Nanobody design against a putative acyl carrier protein

A loop phenylalanine, following a pair of acidic residues, marked this site on a putative acyl carrier protein from Gammaproteobacteria. All structures and binding changes were computed rather than measured, and reflect how a structure prediction model rated each variant's interface.

Target sequence: MSDKSQLVELQKQVAEMLNKDAIDADTPLGELGVDSLNVVEVILICEQIYTDVSDPEALIFDEFTTLRDMDAQLLEASDNFA

Starting nanobody (VHH), numbered sequentially along the chain: QVQLVESGGGLVQPGGSLRLSCVASGFSISIYAMNWFRQAPGKEREFVAGVTGVGGTTYYADSVKGRFTVSRDDAKNTVYLQMNSLKPEDTGVYYCKRASYFGSDGLWGQGTQVTVSS

Predicted structure:
């Protein structure tokens, strides 16, 4: 459940998008450099990692949201029965 | 229906304290960042304090650091703002906000008035 393979991959791909070696899952997105100009890339990354979520546009986040918060929202939106 | 309701505002003398509450209904706050903003007459809303969802990390505007404390009680679906050492400059309507899409209007409470006056 809290197995972190999807969150770790999210961290890795978002760090790559931001041209950073690594990022912390608990740092607000605004501090990481996510803003209205690049947020769509974060959503696309979520679509690739969380394949059990049919509508990642339902994510609710802002500059004070963390990747851990987003992972929790995506997992809650998933009907993962596998 | 989804809503946020603030309470705890009032009239207080400089140096006094107030504790604001924000009760959420229609959703659980447990996975959302929750923020406090304030608006003085004739000014734009400004960020005051916030707390992240899962990690519970708190953040403050420079103007309130050391005087205000934001907290959350997910079991009661409530966010608090403890305001100490209040100044006249803290006067305004205080709003609770749930995280929203970047650039969207988001979910706001109706606000609670705080007036700091000698």

That phenylalanine, target F64, lay against binder A33, N35 and F47. The binder's CDR1 and CDR2 met the target helix carrying R68, D69, A72 and Q73, while CDR3 ran along target F61 and D62 and reached toward V39. Each variant was compared with the parent sequence, the best design up to that point.

The swap A33K was predicted to bind worse. In CDR1, A33 had rested against target F64, and with lysine there the binder could not be placed reliably. A long, charged side chain probably did not fit where a methyl group had met the ring.

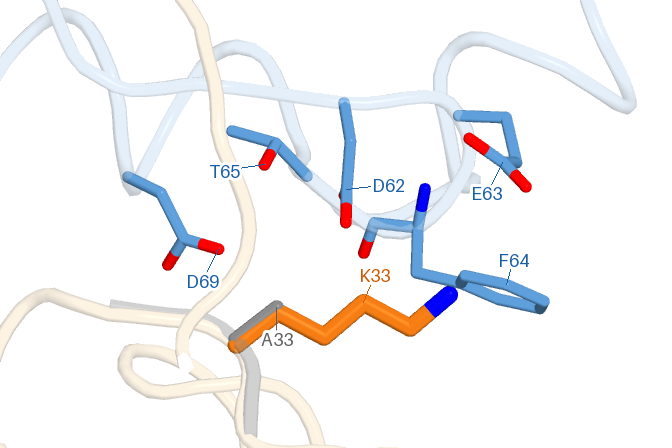
A33K near target D62, F64 and D69, designs superimposed, with the old side chain gray, the new one orange and target residues blue. Only one of the repeated predictions is pictured each time, with dashes for its possible hydrogen bonds; some don't hold up in repeat predictions, and the text doesn't count them.

I31V/G55A/F102Y scored above the parent sequence and replaced it. In CDR1, V31 kept the contacts with target A72 and Q73 and added E76. In CDR2, A55 settled against target D26, which glycine had only brushed. In CDR3, Y102 gave up some of phenylalanine's packing but hydrogen bonded to the target backbone at V34 and E63, suggesting that a ring with a polar tip suited this partly polar patch. Binder Y101 lost its backbone bond to target F61. No swap could be credited individually.

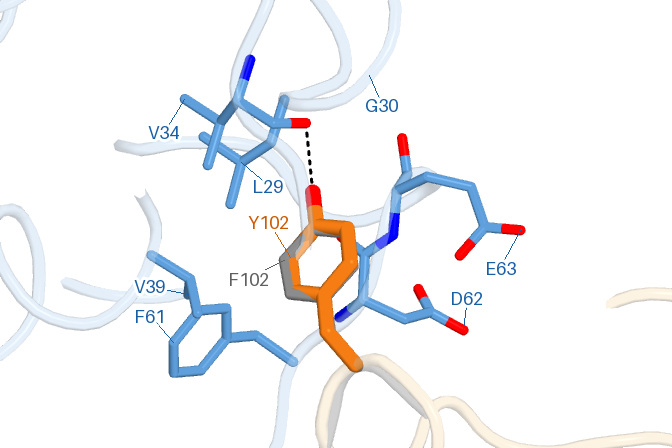
F102Y among target V34, V39, F61 and E63.

Y32F/A55G/Y102K was predicted to destabilize the complex greatly, leaving no dependable pose. The swaps removed the hydroxyl from a ring lying on target I60 and Q73, the methyl beside D26, and the ring against V39 and F61. Lysine might seem a match for nearby target D62 and E63, but any attraction apparently failed to cover these losses.

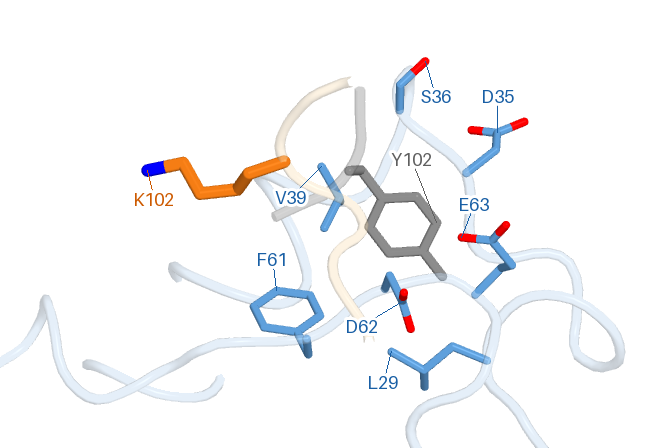
Y102K near target V39, F61, D62 and E63, designs superimposed.

G53L/V54A/Y101L scored far below the parent sequence. Binder G53 and V54 had hydrogen bonded through their backbones to target D69, with V54 against R68, while binder Y101 by then lay on target I43 and F61. The variant had no trustworthy placement. Leucine at 53 may have crowded the close approach to D69, though the other swaps could have contributed.

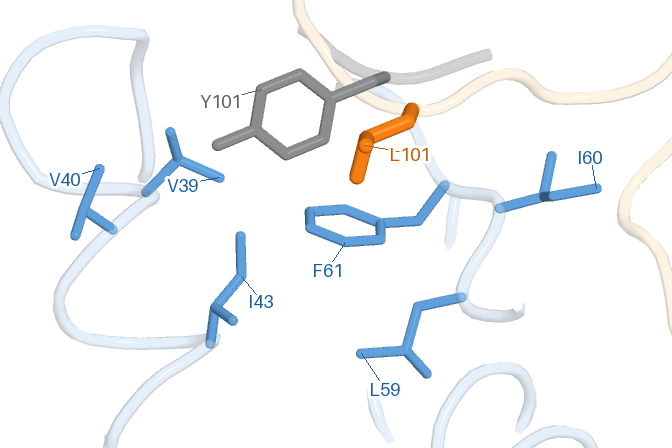
Y101L with target V39, I43, I60 and F61.

With Y101P alone, the nanobody was predicted to bind better, and the swap was carried forward. Proline exchanged tyrosine's contacts with target I43 and F61 for A58 and I60. Elsewhere, binder Y59 gained contact with target F64, and binder A99 with target I60. Proline restricts the backbone, so it may have favored a CDR3 shape suited to this stretch.

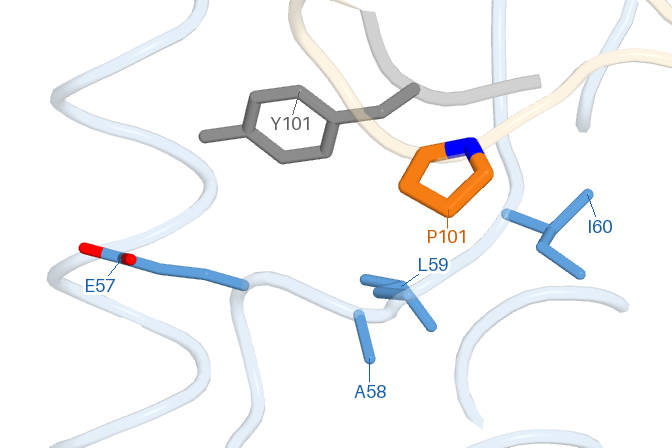
Y101P beside target A58, L59 and I60, designs superimposed.

T52I brought a large drop in predicted binding. In CDR2, T52 had sat against target T66, and the variant found no convincing position. Both side chains branch near the backbone, so isoleucine's extra bulk or its lack of a hydroxyl was the likelier problem.

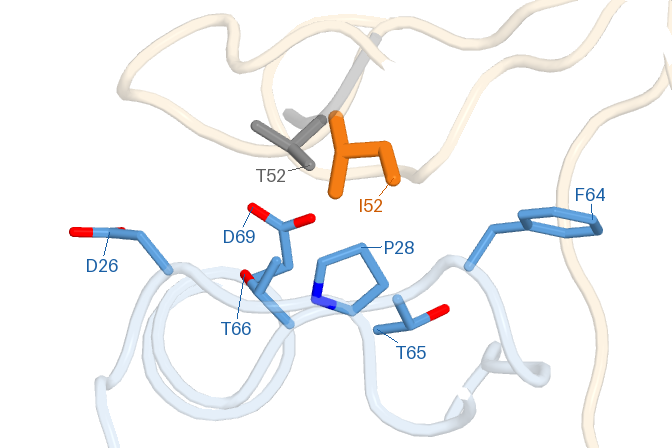
T52I near target F64, T66 and D69, designs superimposed.

G53N/R98S/S100T was predicted to bind much worse. Binder G53 had bonded to target D69, and in CDR3, R98 had leaned on target I60 while S100 only grazed L59 through F61. Without a reliable structure the cause stayed open, although this was another variant that put a side chain at 53.

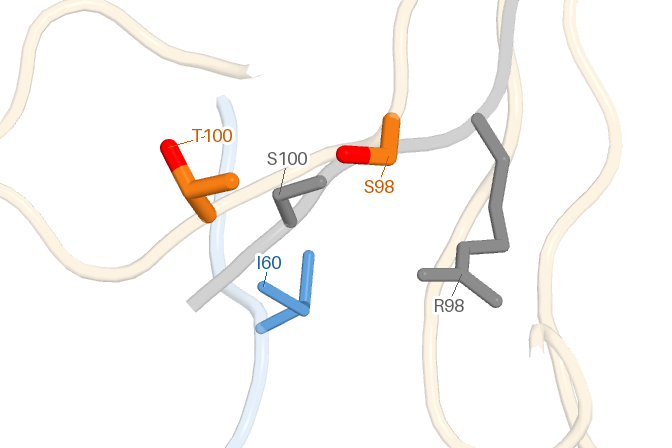
S100T and R98S beside target I60.

The CDR3 swaps S100G/G103S/S104G were predicted to stabilize the complex, and all entered the parent sequence. G100 made a backbone hydrogen bond to target D62, where serine had offered only glancing contacts. Binder positions 103 and 104 had no steady target contact before or after, and P101 let go of target A58. Glycine may have let the backbone approach D62, but its effect was not isolated.

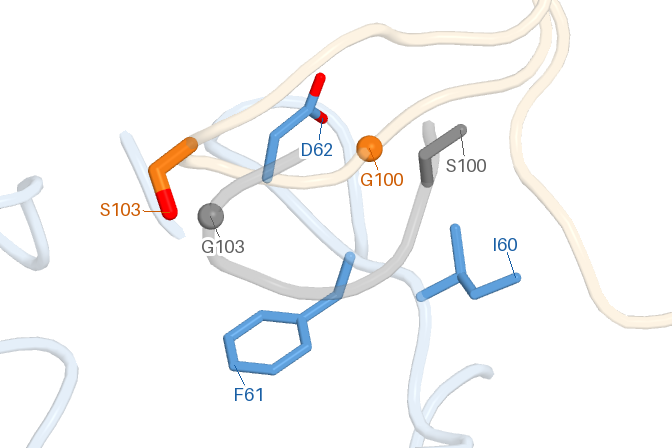
S100G and G103S with target I60, F61 and D62.

A55V/K97H/Y102N scored far below the new parent sequence. V55 only skimmed target D26 and R68, and H97 lost lysine's salt bridge to target D62. N102 was left brushing target F61, whereas tyrosine had bonded to the backbones of V34 and F61 and covered D35, S36, V39 and F61 through E63. The shorter side chains at 97 and 102 probably could not reach their partners.

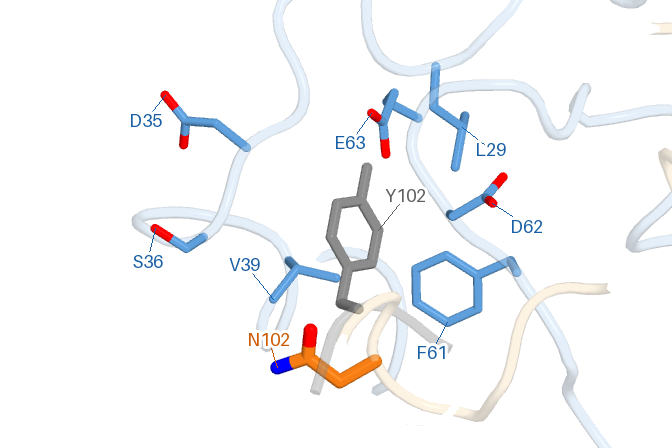
Y102N among target D35, S36, V39 and F61.

Predicted binding was worse with N35V/V54I/A99G. V35 still met target F64, I54 added target A72 to valine's contacts, and position 99 stayed marginal. Binder Y102 and S103 even gained contacts, but the salt bridge from binder K97 to target D62 disappeared. That loss may have outweighed the additions.

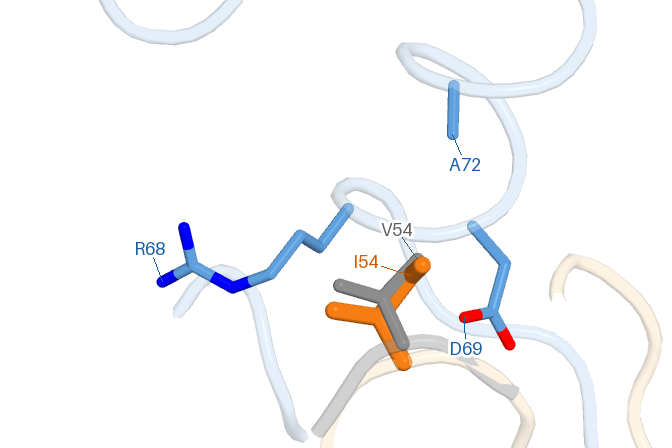
V54I beside target R68, D69 and A72.

V31I/A55G/P101Y, which restored starting residues, was predicted to bind far worse. I31 lost target E76, G55 lost D26, and Y101 made only faint contact around F61 and D62, as proline by then did. The result agreed with the earlier gains, and any benefit from proline presumably lay in loop shape.

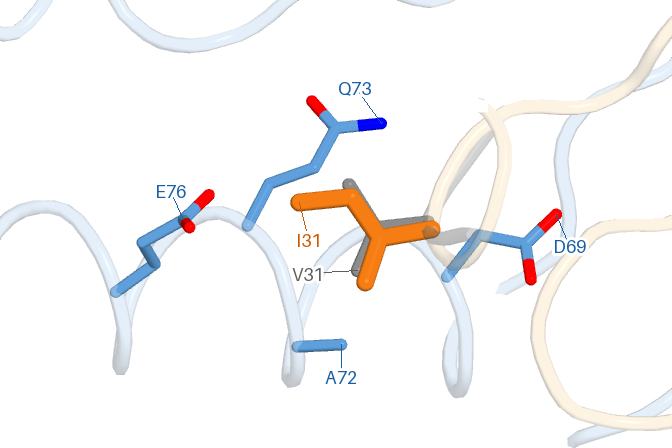
V31I with target A72, Q73 and E76.

G100I was predicted to destabilize the complex severely. Glycine's backbone had bonded to target D62, and with isoleucine no credible pose emerged. A branched side chain probably blocked that approach or disfavored the bend it required.

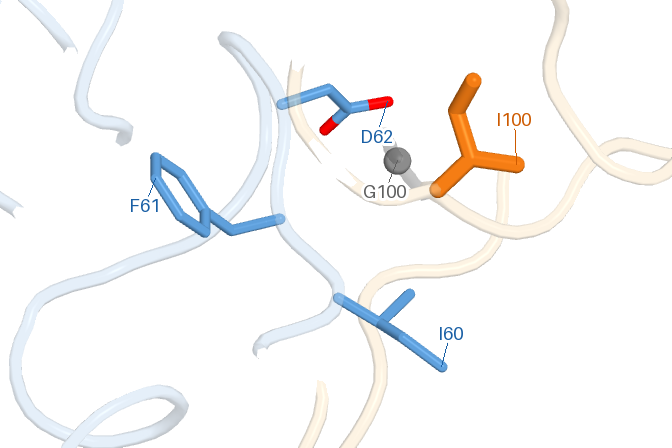
G100I beside target I60, F61 and D62.

A55K/Y59V/G100H scored far below the parent sequence and could not be positioned with confidence. Binder A55 had touched target D26, while Y59 no longer had a steady partner. Histidine at 100 may have obstructed the bond to target D62, as suspected for isoleucine, and placing lysine near acidic D26 did not rescue the variant.

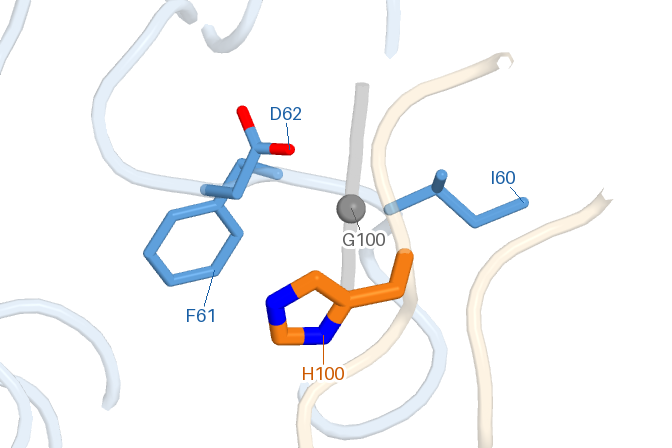
G100H beside target I60, F61 and D62.

On its own, Y102R was predicted to bind worse. Arginine made just a backbone hydrogen bond to target L59, replacing tyrosine's broad contact around V39 and F61 through E63. Despite its acidic residues, this patch appeared to prefer an aromatic ring to a positive charge.

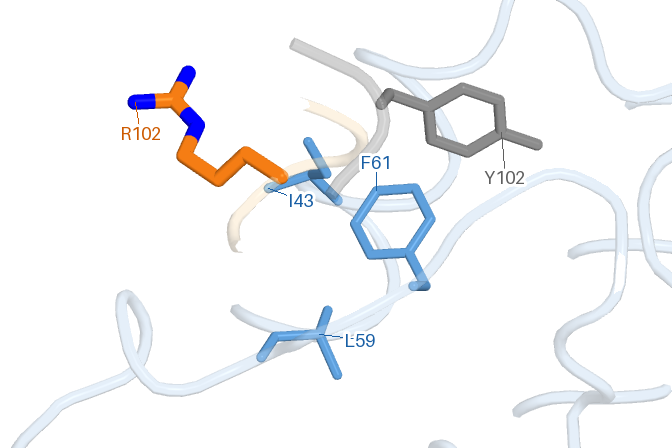
Y102R with target I43, L59 and F61, designs superimposed.

For V31T/Y32F/G53T, predicted binding fell sharply. Binder V31 had lain along target A72, Q73 and E76, Y32 against I60 and Q73, and G53 against D69. No reliable complex remained to inspect. The CDR1 swaps largely preserved shape, which made the loss of glycine a plausible but unproven cause.

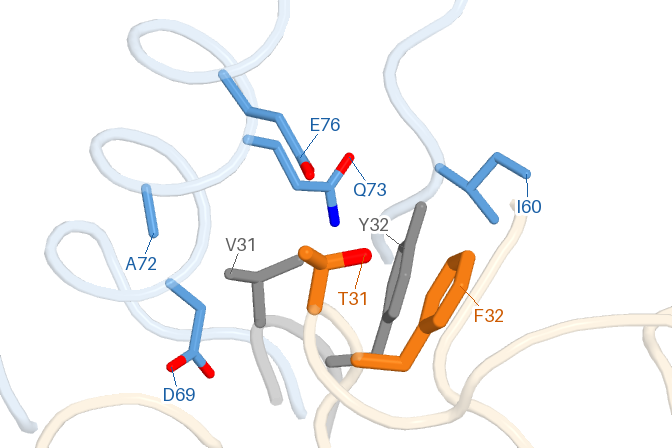
V31T and Y32F near target I60, A72, Q73 and E76.

R98W scored far below the parent sequence. Tryptophan rested on target I60 just as arginine had, so the contacts did not explain the result.

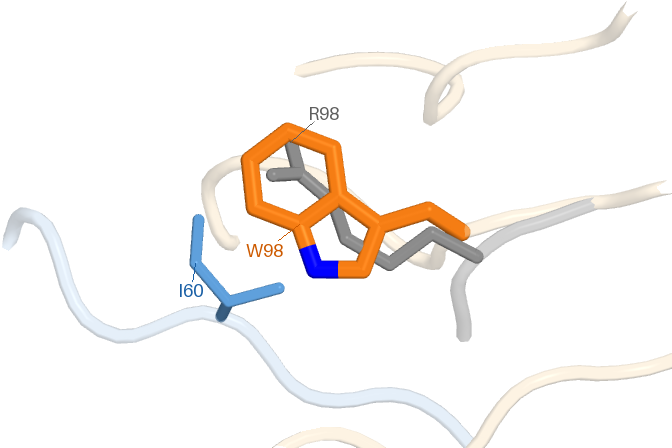
R98W beside target I60.

Y32A/N35Y/G53I was predicted to weaken the complex greatly, and its binding geometry was unresolved. It removed the ring on target I60 and Q73 while adding bulk beside target F64 and D69. Either lost packing or crowding could have been responsible.

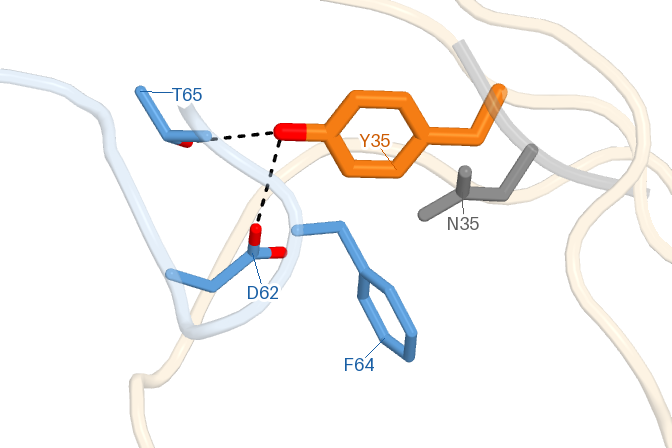
N35Y near target D62, F64 and T65.

With A33I/T52H/K97Y, the nanobody was expected to bind much worse. Larger residues replaced the compact ones against target F64 and T66, and tyrosine removed the charge that had paired with target D62. No dependable pose resulted, echoing the earlier single swaps that enlarged binder positions 33 and 52.

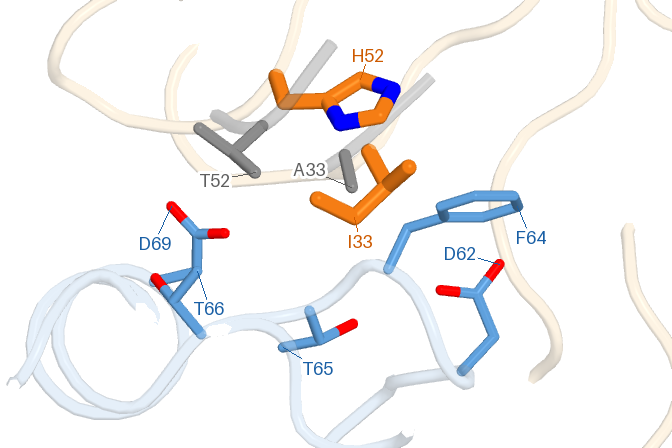
A33I and T52H with target F64, T65 and T66.

Y32G/N35Y/A99S scored far below the parent sequence, with no settled placement. Binder A99 had touched the target only lightly, so the likelier causes were losing the Y32 ring from target I60 and Q73 or forcing tyrosine in beside target F64. These effects were not separated.

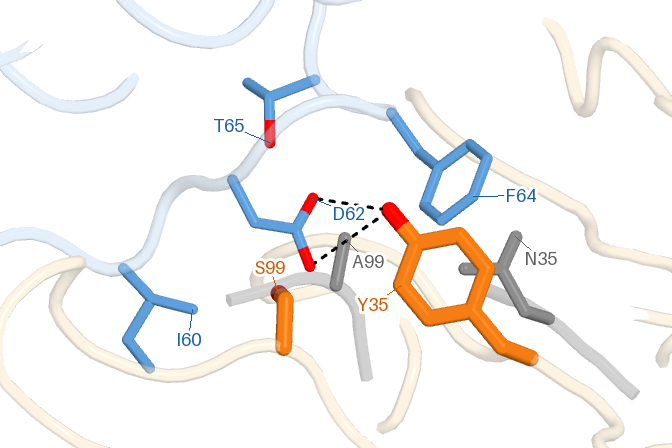
A99S and N35Y near target I60, D62 and F64.

The best design overall carried I31V/G55A/S100G/Y101P/F102Y/G103S/S104G. It was predicted to bind far better than the start, although confidence in its modelled interface was only moderate.

Final sequence: QVQLVESGGGLVQPGGSLRLSCVASGFSISVYAMNWFRQAPGKEREFVAGVTGVAGTTYYADSVKGRFTVSRDDAKNTVYLQMNSLKPEDTGVYYCKRAGPYSGDGLWGQGTQVTVSS

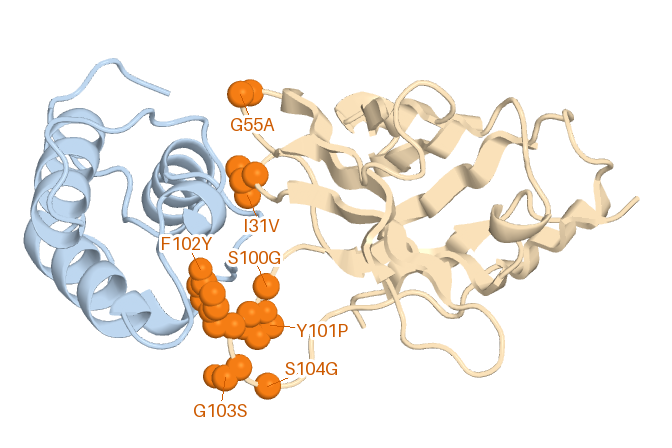
The whole final complex, with the target pale blue, the binder pale orange and side chains that differ from the start as orange spheres.

The predictions favored a binder that cradled target F64 with compact A33 and N35 and the framework rings F37 and F47. Along the target helix, they favored binder V31 against A72, Q73 and E76, with Y32 spanning Q73 and I60. In CDR2, the preferred arrangement put a small, polar T52 on target T66, the G53 and V54 backbones on D69, and A55 on D26. In CDR3, it held target D62 with a positive K97 and the G100 backbone, kept R98 on target I60, placed proline at 101, and laid Y102 across target V39 and F61 with hydrogen bonds to the target backbone.

The predictions disfavored added bulk at binder positions 33, 52 and 100, tryptophan at 98 and arginine at 102, each seen in a single swap. Evidence against a side chain at 53, tyrosine at 35, or losing Y32 or K97 came only from combined swaps and was less certain. Although the site was acidic, every variant that introduced lysine or arginine scored below its parent sequence, suggesting that close backbone approach and aromatic packing counted for more than added positive charge.